Interviewer: The target is the ribosomal silencing factor RsfS from an unclassified Candidatus Omnitrophota bacterium.

Target sequence: MQPKRIALLSRDAALDKKAENPVILDVGKLTSVARYFVITHGNSDRHVKAIAENIIDTAKSKHLKVYHREGLEDGRWVLLDLGNVLVHVFYRETRDFYGLERLWGDAKKV

Starting nanobody, numbered sequentially along the chain: QVQLQESGGGLVQAGGSLRLSCAASGSPIDKSIAGWYRQAPGKQREFVAISLTKFTYYAGSVKGRFTISRDNAKNTVYLQMNSLEPEDTAVYYCNVNMKGKYYWGQGTQVTVSA

Backbone model:
């Protein structure tokens, strides 16, 4: 599956669990770790976990490999490594604190 | 409750290297989100590096030159700074996020001369 389709799939899976303000950043010219970042947040640690778990389940249902996951237990900053797509599911205030969107402000939004 | 102490700053010529340390006391930080931030005179504090357990992120201006790392046995976070440039001159702050609480050190001055 093409990286852009994986990013869109991840966003849609997040929205299925009422994730807030998802954005997709094309970071391929800015970093080598991924082509796209998908960034969103939930309103509680349980909500963040539910969003992240639905993304994992959706990826597996499409036969996509989940190379790494971390932060799921705390529900503050969940990182899902889908290869060319990194998914960041934050607790709301944690999203603002780290400001990944400002850090990659030169990236084009999808 | 965590207390953070930065050290390792100083004056260095452009092209030189420094290693900053952030020693934590009070609680283990091995599962926390750790980071380095910097503030140059007259500017806002800016992100330098963030470490989760297996992923690290760097500001574009420092990528390839700076490396964040941890020594969990010493409860310490490091920032190895290579190929320093005058634009890297700032007070460098360590930050740790544990269970949604943010802890800051007092900062250590890094000055890079031309």
């Amino acid at each position: 599956m093409q990286p852009k389709r994986i990013a869109l799939l991840s966003r849609d899976a997040a929205l299925d669990k009422k994730a807030e303000n998802p954005v997709i950043l094309d970071v391929g010219k800015l970093t080598s770790v991924a082509r796209y970042f998908v960034i969103t947040h939930g309103n509680s640690d349980r909500h963040v976990k539910a969003i992240a778990e639905n993304i994992i389940d959706t990826a597996k249902s499409k036969h996509l490999k989940v190379y790494h996951r971390e932060g799921l237990e705390d529900g503050r900053w969940v990182l899902l490594d889908l290869g060319n797509v990194l998914v960041h599911v934050f607790y709301r205030e944690t999203r603002d604190f780290y400001g990944l969107e400002r850090l990659w402000g030169d990236a084009k939004k999808v | 409750q965590v207390q953070l102490q930065e050290s390792g700053g100083g004056l260095v010529q452009a092209g030189g290297s420094l290693r900053l340390s952030c020693a934590a006391s009070g609680s283990p930080i091995d599962k926390s989100i750790a980071g380095w931030y910097r503030q140059a005179p007259g500017k806002q504090r800016e992100f330098v590096a963030i470490s989760l357990t297996k992923f690290t992120y760097y500001a574009g201006s420092v990528k390839g030159r700076f490396t964040i790392s941890r020594d969990n046995a010493k409860n310490t976070v490091y920032l190895q700074m290579n190929s320093l440039e005058p634009e890297d001159t700032a007070v460098y702050y360590c930050n740790v996020n544990m269970k949604g609480k943010y802890y800051w050190g007092q900062g250590t001055q890094v000055t890079v001369s031309a």

Designer: All structures and binding outcomes here are computed rather than measured.

Interviewer: What does G100K, in the binder's CDR3, do?

Designer: Predicted binding is improved. Glycine only grazes the target's R76, whereas lysine rests against it, forms a salt bridge with target D45 and makes a backbone hydrogen bond to D74. A long, positive side chain plausibly suits these acidic neighbours. K100 is carried forward.

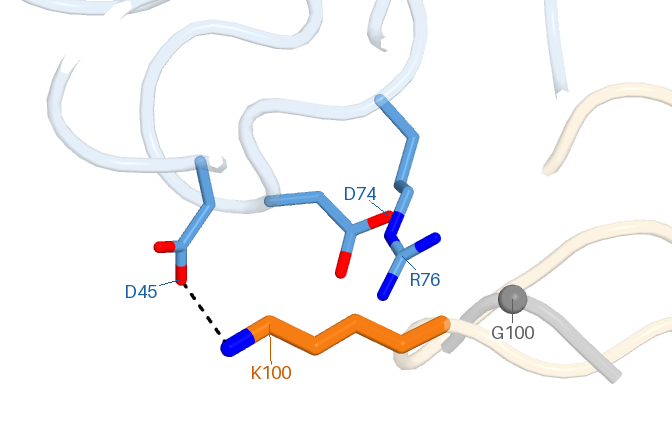
G100K beside target D45, D74 and R76, with the old side chain gray, the new one orange and target residues blue. The close-ups each come from a single predicted structure, whose polar contacts are dashed; some don't hold up in repeat predictions, and the text doesn't count them.

Interviewer: And I33R/K54E/Y102D, spanning all three CDRs?

Designer: Predicted binding is far weaker, with no reliable placement on the target. Binder I33 normally lies against target W77 and Y98, K54 against H68, and Y102 against F97 and Y98. Putting charges beside those aromatic rings may be costly, but the substitutions cannot be judged separately. All are dropped.

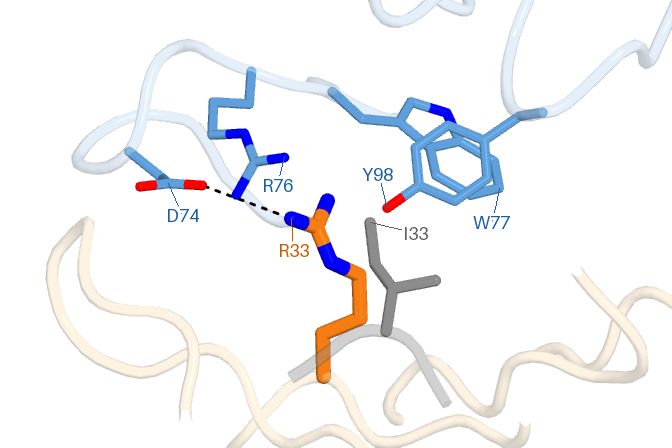
I33R with target D74, R76, W77 and Y98.

Interviewer: How does Y57M in CDR2 fare?

Designer: It is a better predicted binder and becomes the best design so far. Tyrosine contacts target F37, W77, H88 and W104; methionine keeps W104 and reaches L100 and L103. Its flexible, nonpolar chain probably fits these helical residues well. Elsewhere, binder K54 gains a backbone hydrogen bond to target E70, while the binder's Y37 loses touch with target F97.

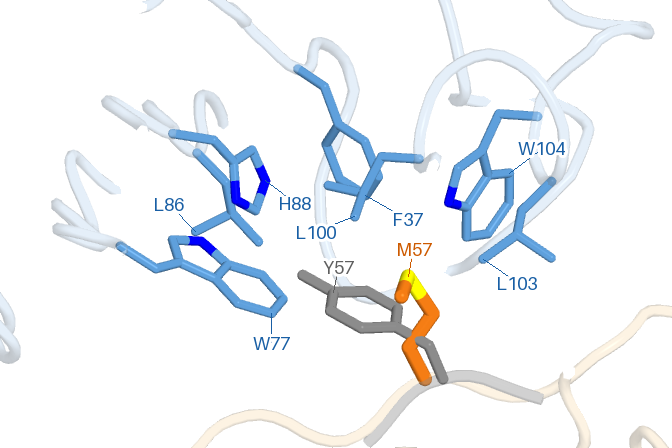
Y57M among target F37, W77, H88, L100, L103 and W104.

Interviewer: What about Y102D alone, in CDR3?

Designer: It is far inferior by the score and is discarded. The tyrosine's ring contacts with target F97 and Y98 give way to no dependable pose. In this setting, a short, charged aspartate apparently cannot replace them.

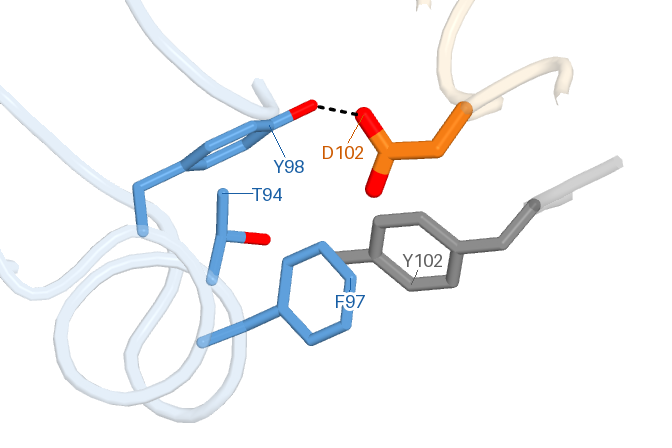
Y102D near target T94, F97 and Y98.

Interviewer: What comes of I50T/N97S/Y102W?

Designer: Predicted binding is sharply reduced, and the complex is uncertain. The substitutions disturb binder I50 against target W77 and Y98, N97's hydrogen bond to Y98, and Y102 against F97 and Y98. All three border the same target tyrosine, but none can be singled out. The best design so far stands.

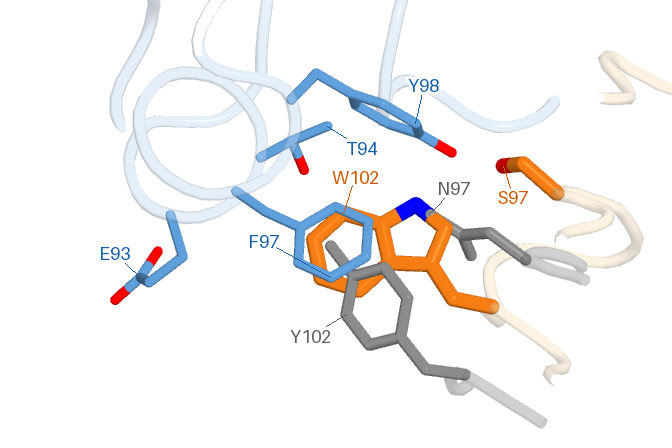
Y102W and N97S with target E93, T94, F97 and Y98.

Interviewer: And F55L/N95Y, in CDR2 and CDR3?

Designer: That design is predicted to bind much more weakly, without a trustworthy pose, and is set aside. Binder F55 covers target L79, L86 and H88, while N95 only brushes F97. Leucine preserves the nonpolar character and tyrosine adds considerable bulk, so crowding at 95 is possible, though unproven.

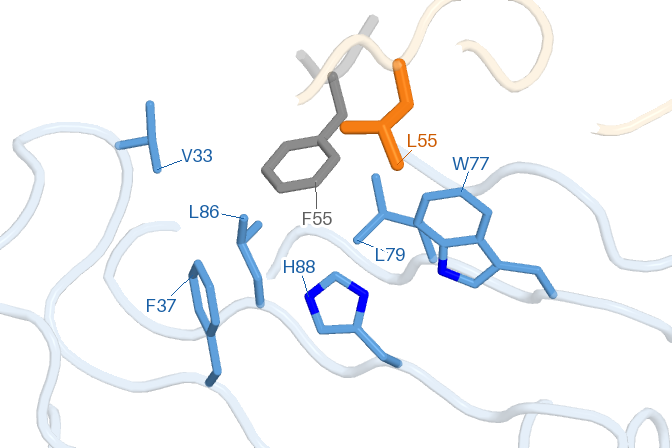
F55L among target V33, F37, W77, L79, L86 and H88.

Interviewer: How about N95R/Y102R?

Designer: It is a far poorer predicted binder and is not kept. Both original residues face target F97, and Y102 also meets Y98. Two long, positive side chains may be hard to accommodate beside those rings, though no clear pose emerges to confirm it.

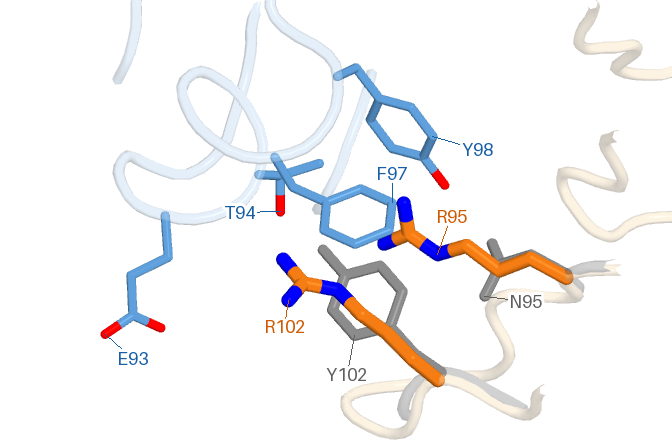
Y102R and N95R laid onto the earlier design's pose, near target E93, T94, F97 and Y98.

Interviewer: What happens with I33Y/L52N/K54L?

Designer: Predicted binding falls steeply, and the placement is unresolved. Binder I33 and L52 both lean on target W77, L52 also meets E70 and L79, and K54 touches H68 and hydrogen-bonds to E70. Extra bulk at 33 or lost nonpolar surface at 52 could be responsible. None carries forward.

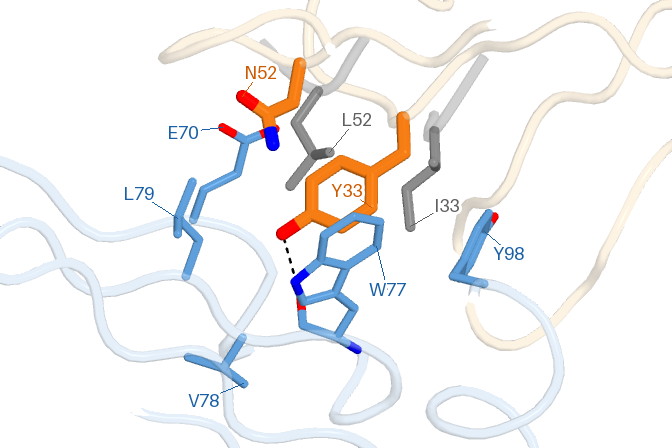
I33Y and L52N with target E70, W77, V78, L79 and Y98.

Interviewer: And N97Y by itself, in CDR3?

Designer: By the score it is far inferior, so asparagine stays. Its hydrogen bond to target Y98 may matter in this arrangement, or the larger ring may lack room. The modelled complex is too uncertain to say which.

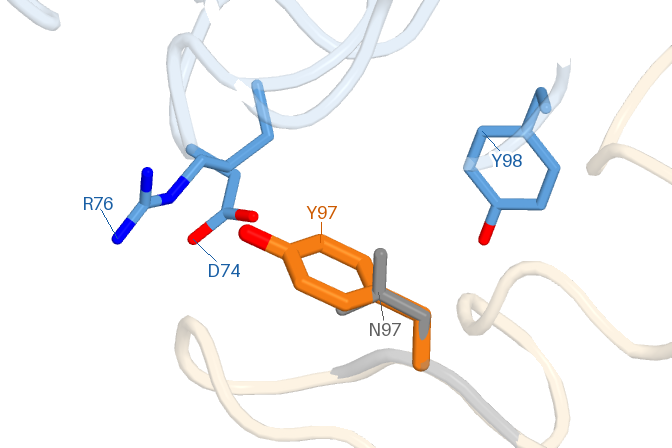
N97Y laid onto the earlier design's pose, beside target D74, R76 and Y98.

Interviewer: What does N97R do at the same position?

Designer: Predicted binding is again much weaker, with no credible pose, and the substitution is dropped. Arginine also replaces the short partner of target Y98, and could bring positive charge close to target R76. With the surrounding residues as they are, asparagine seems to fit better than either larger side chain.

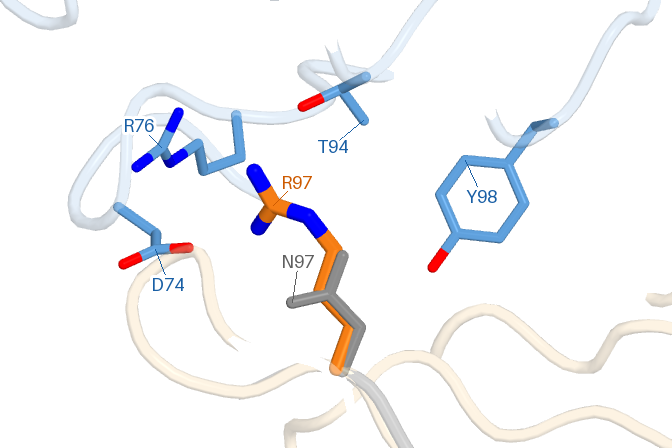
N97R laid onto the earlier design's pose, near target D74, R76, T94 and Y98.

Interviewer: How does L52Y/F55L, within CDR2, compare?

Designer: It is predicted to bind more tightly, and both substitutions are kept. Tyrosine retains leucine's contacts with target E70, W77 and L79 and adds hydrogen bonds to the backbone of E70 and W77. Binder L55 keeps L79 but trades L86 and H88 for F37 and W77, while T53 loses its hydrogen bonds to E70. The smaller leucine may make room for tyrosine. Evidently F55L is tolerable with a different partner.

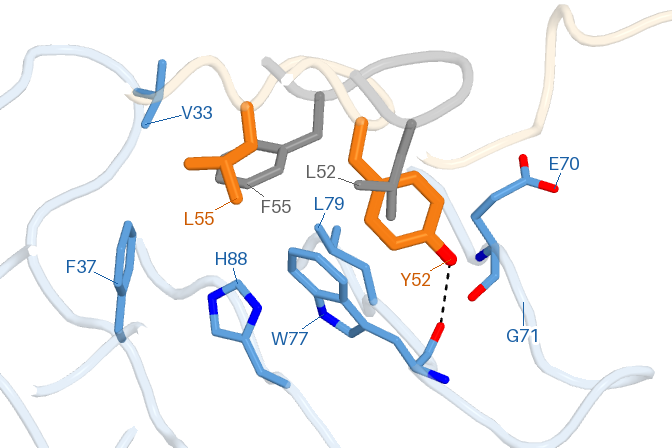
F55L and L52Y with target V33, F37, E70, G71, W77, L79 and H88.

Interviewer: What about N97Y/Y102D together?

Designer: Predicted binding is stronger, making this the best design so far. Binder Y97 gives up the hydrogen bond to target Y98 and lies against D74 and R76. Binder D102 leaves target F97 and Y98 for a salt bridge with R76, and M57 now reaches Y98.

Interviewer: Why, when each substitution alone scores so poorly?

Designer: They may cooperate, with one ring vacating space as another arrives and both new residues engaging target R76. However, L52Y/F55L is now present too, so the altered CDR2 could also be what permits them.

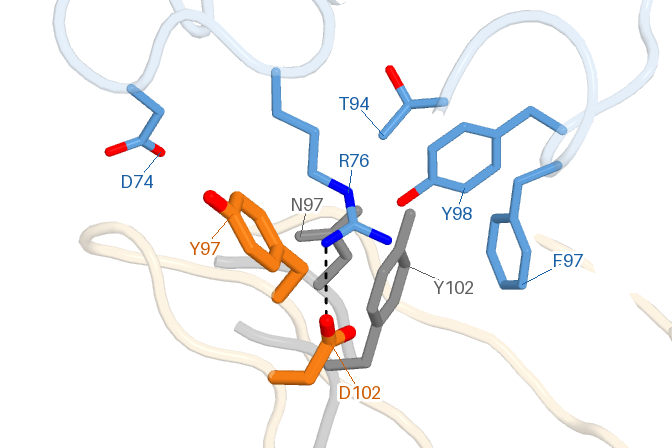
N97Y and Y102D with target D74, R76, T94, F97 and Y98.

Interviewer: And L55D/D102I?

Designer: The design is a much poorer predicted binder, lacks a settled pose and is dropped. It puts a charge where binder L55 meets target W77, L79 and W104, and removes D102's salt bridge with R76. Either mismatch could explain the loss.

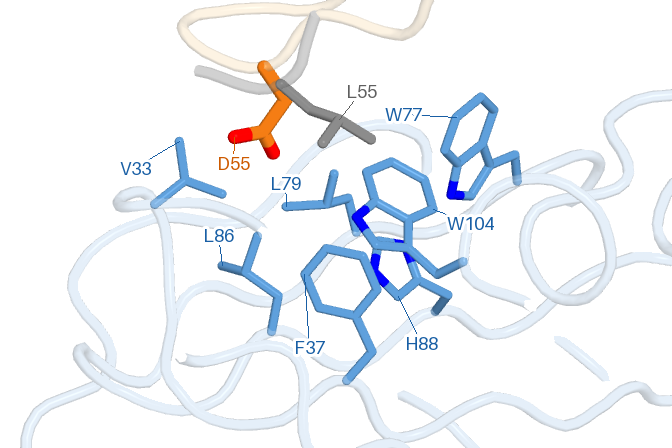
L55D laid onto the earlier design's pose, among target V33, F37, W77, L79, H88 and W104.

Interviewer: What does T53R in CDR2 do?

Designer: Predicted binding is greatly reduced, so threonine remains. It sits against target H68 and E70. Although arginine might be expected to pair with that glutamate, no convincing complex results, perhaps because there is too little room.

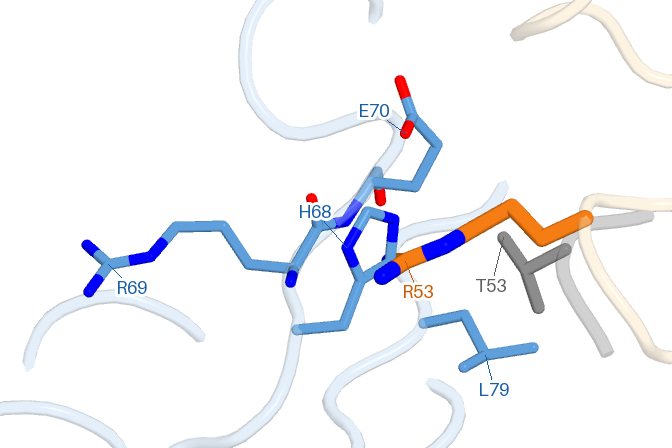
T53R laid onto the earlier design's pose, beside target H68, R69, E70 and L79.

Interviewer: How about D30S/K31N/T53G, in CDR1 and CDR2?

Designer: It is superior by the score, and all three are kept. Binder position 30 has no consistent contact before or after, N31 only skims target E70 where lysine rested on it, and G53 leaves H68 and E70 for a faint touch on L79. Binder M57 gains target W77 as L55 loses L79. These contacts do not readily explain the gain; glycine may let the loop settle, but its effect is not isolated.

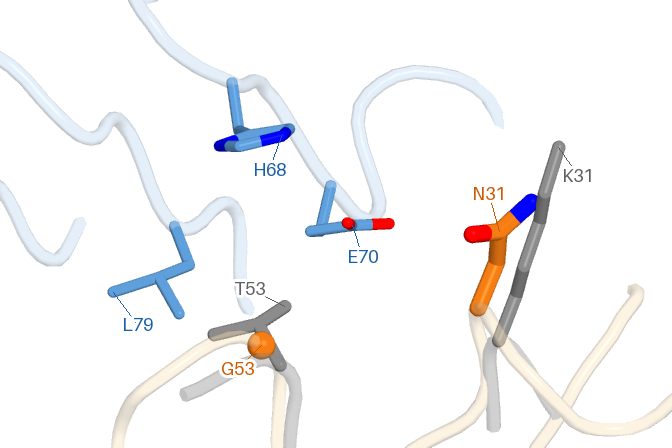
T53G and K31N near target H68, E70 and L79.

Interviewer: And I33L/L55A/Y97H?

Designer: It is predicted to bind far more weakly, with no reliable pose. Binder I33 contacts target W77 and Y98, L55 contacts F37, W77 and W104, and Y97 contacts D74 and R76. Alanine could leave a gap among the aromatic rings, though the other substitutions may contribute.

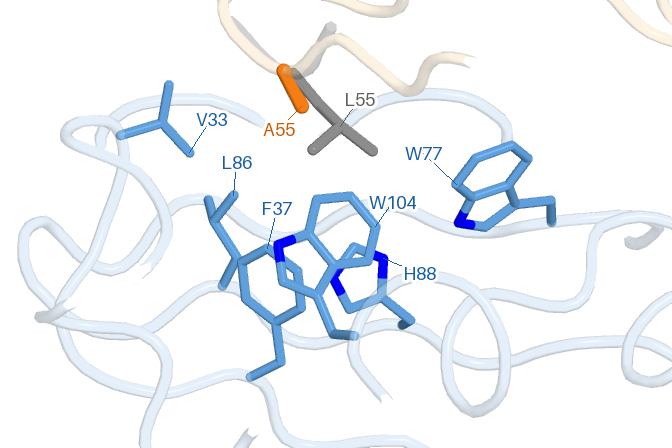
L55A laid onto the earlier design's pose, among target V33, F37, W77, L86, H88 and W104.

Interviewer: Which design is best overall?

Designer: The one carrying D30S/K31N/L52Y/T53G/F55L/Y57M/N97Y/G100K/Y102D. Its predicted binding is far stronger than the starting nanobody's, and its interface is confidently modelled.

Final sequence: QVQLQESGGGLVQAGGSLRLSCAASGSPISNSIAGWYRQAPGKQREFVAISYGKLTMYAGSVKGRFTISRDNAKNTVYLQMNSLEPEDTAVYYCNVYMKKKDYWGQGTQVTVSA

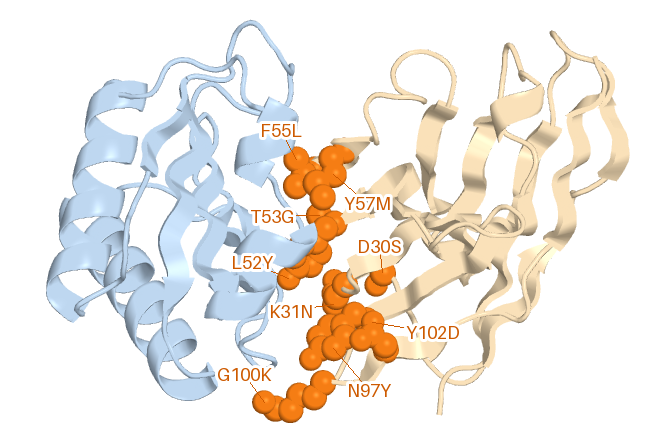
The final complex, with the target pale blue, the binder pale orange and side chains that differ from the start as orange spheres.

Interviewer: What does this target want from a binder?

Designer: The predictions favor nonpolar side chains over the target's F37, W77, Y98, L100, L103 and W104, supplied by binder I33, F47, I50, L55 and M57. Binder Y52 combines packing with hydrogen bonds to the backbone of target E70, G71 and W77. Around this core, they favor complementary charges: binder K54 with target D81, K100 with D45, and D102 with R76, alongside Y97 against D74 and R76.

They disfavor arginine at binder 53, where a small residue seems to suit. Designs with charge at 33 or 55, alanine at 55, or bulk at 95 also score poorly, though always alongside other substitutions. Tyrosine at 97 and aspartate at 102 are favored only as a pair, and only with Y52 and L55 in place among the designs tried.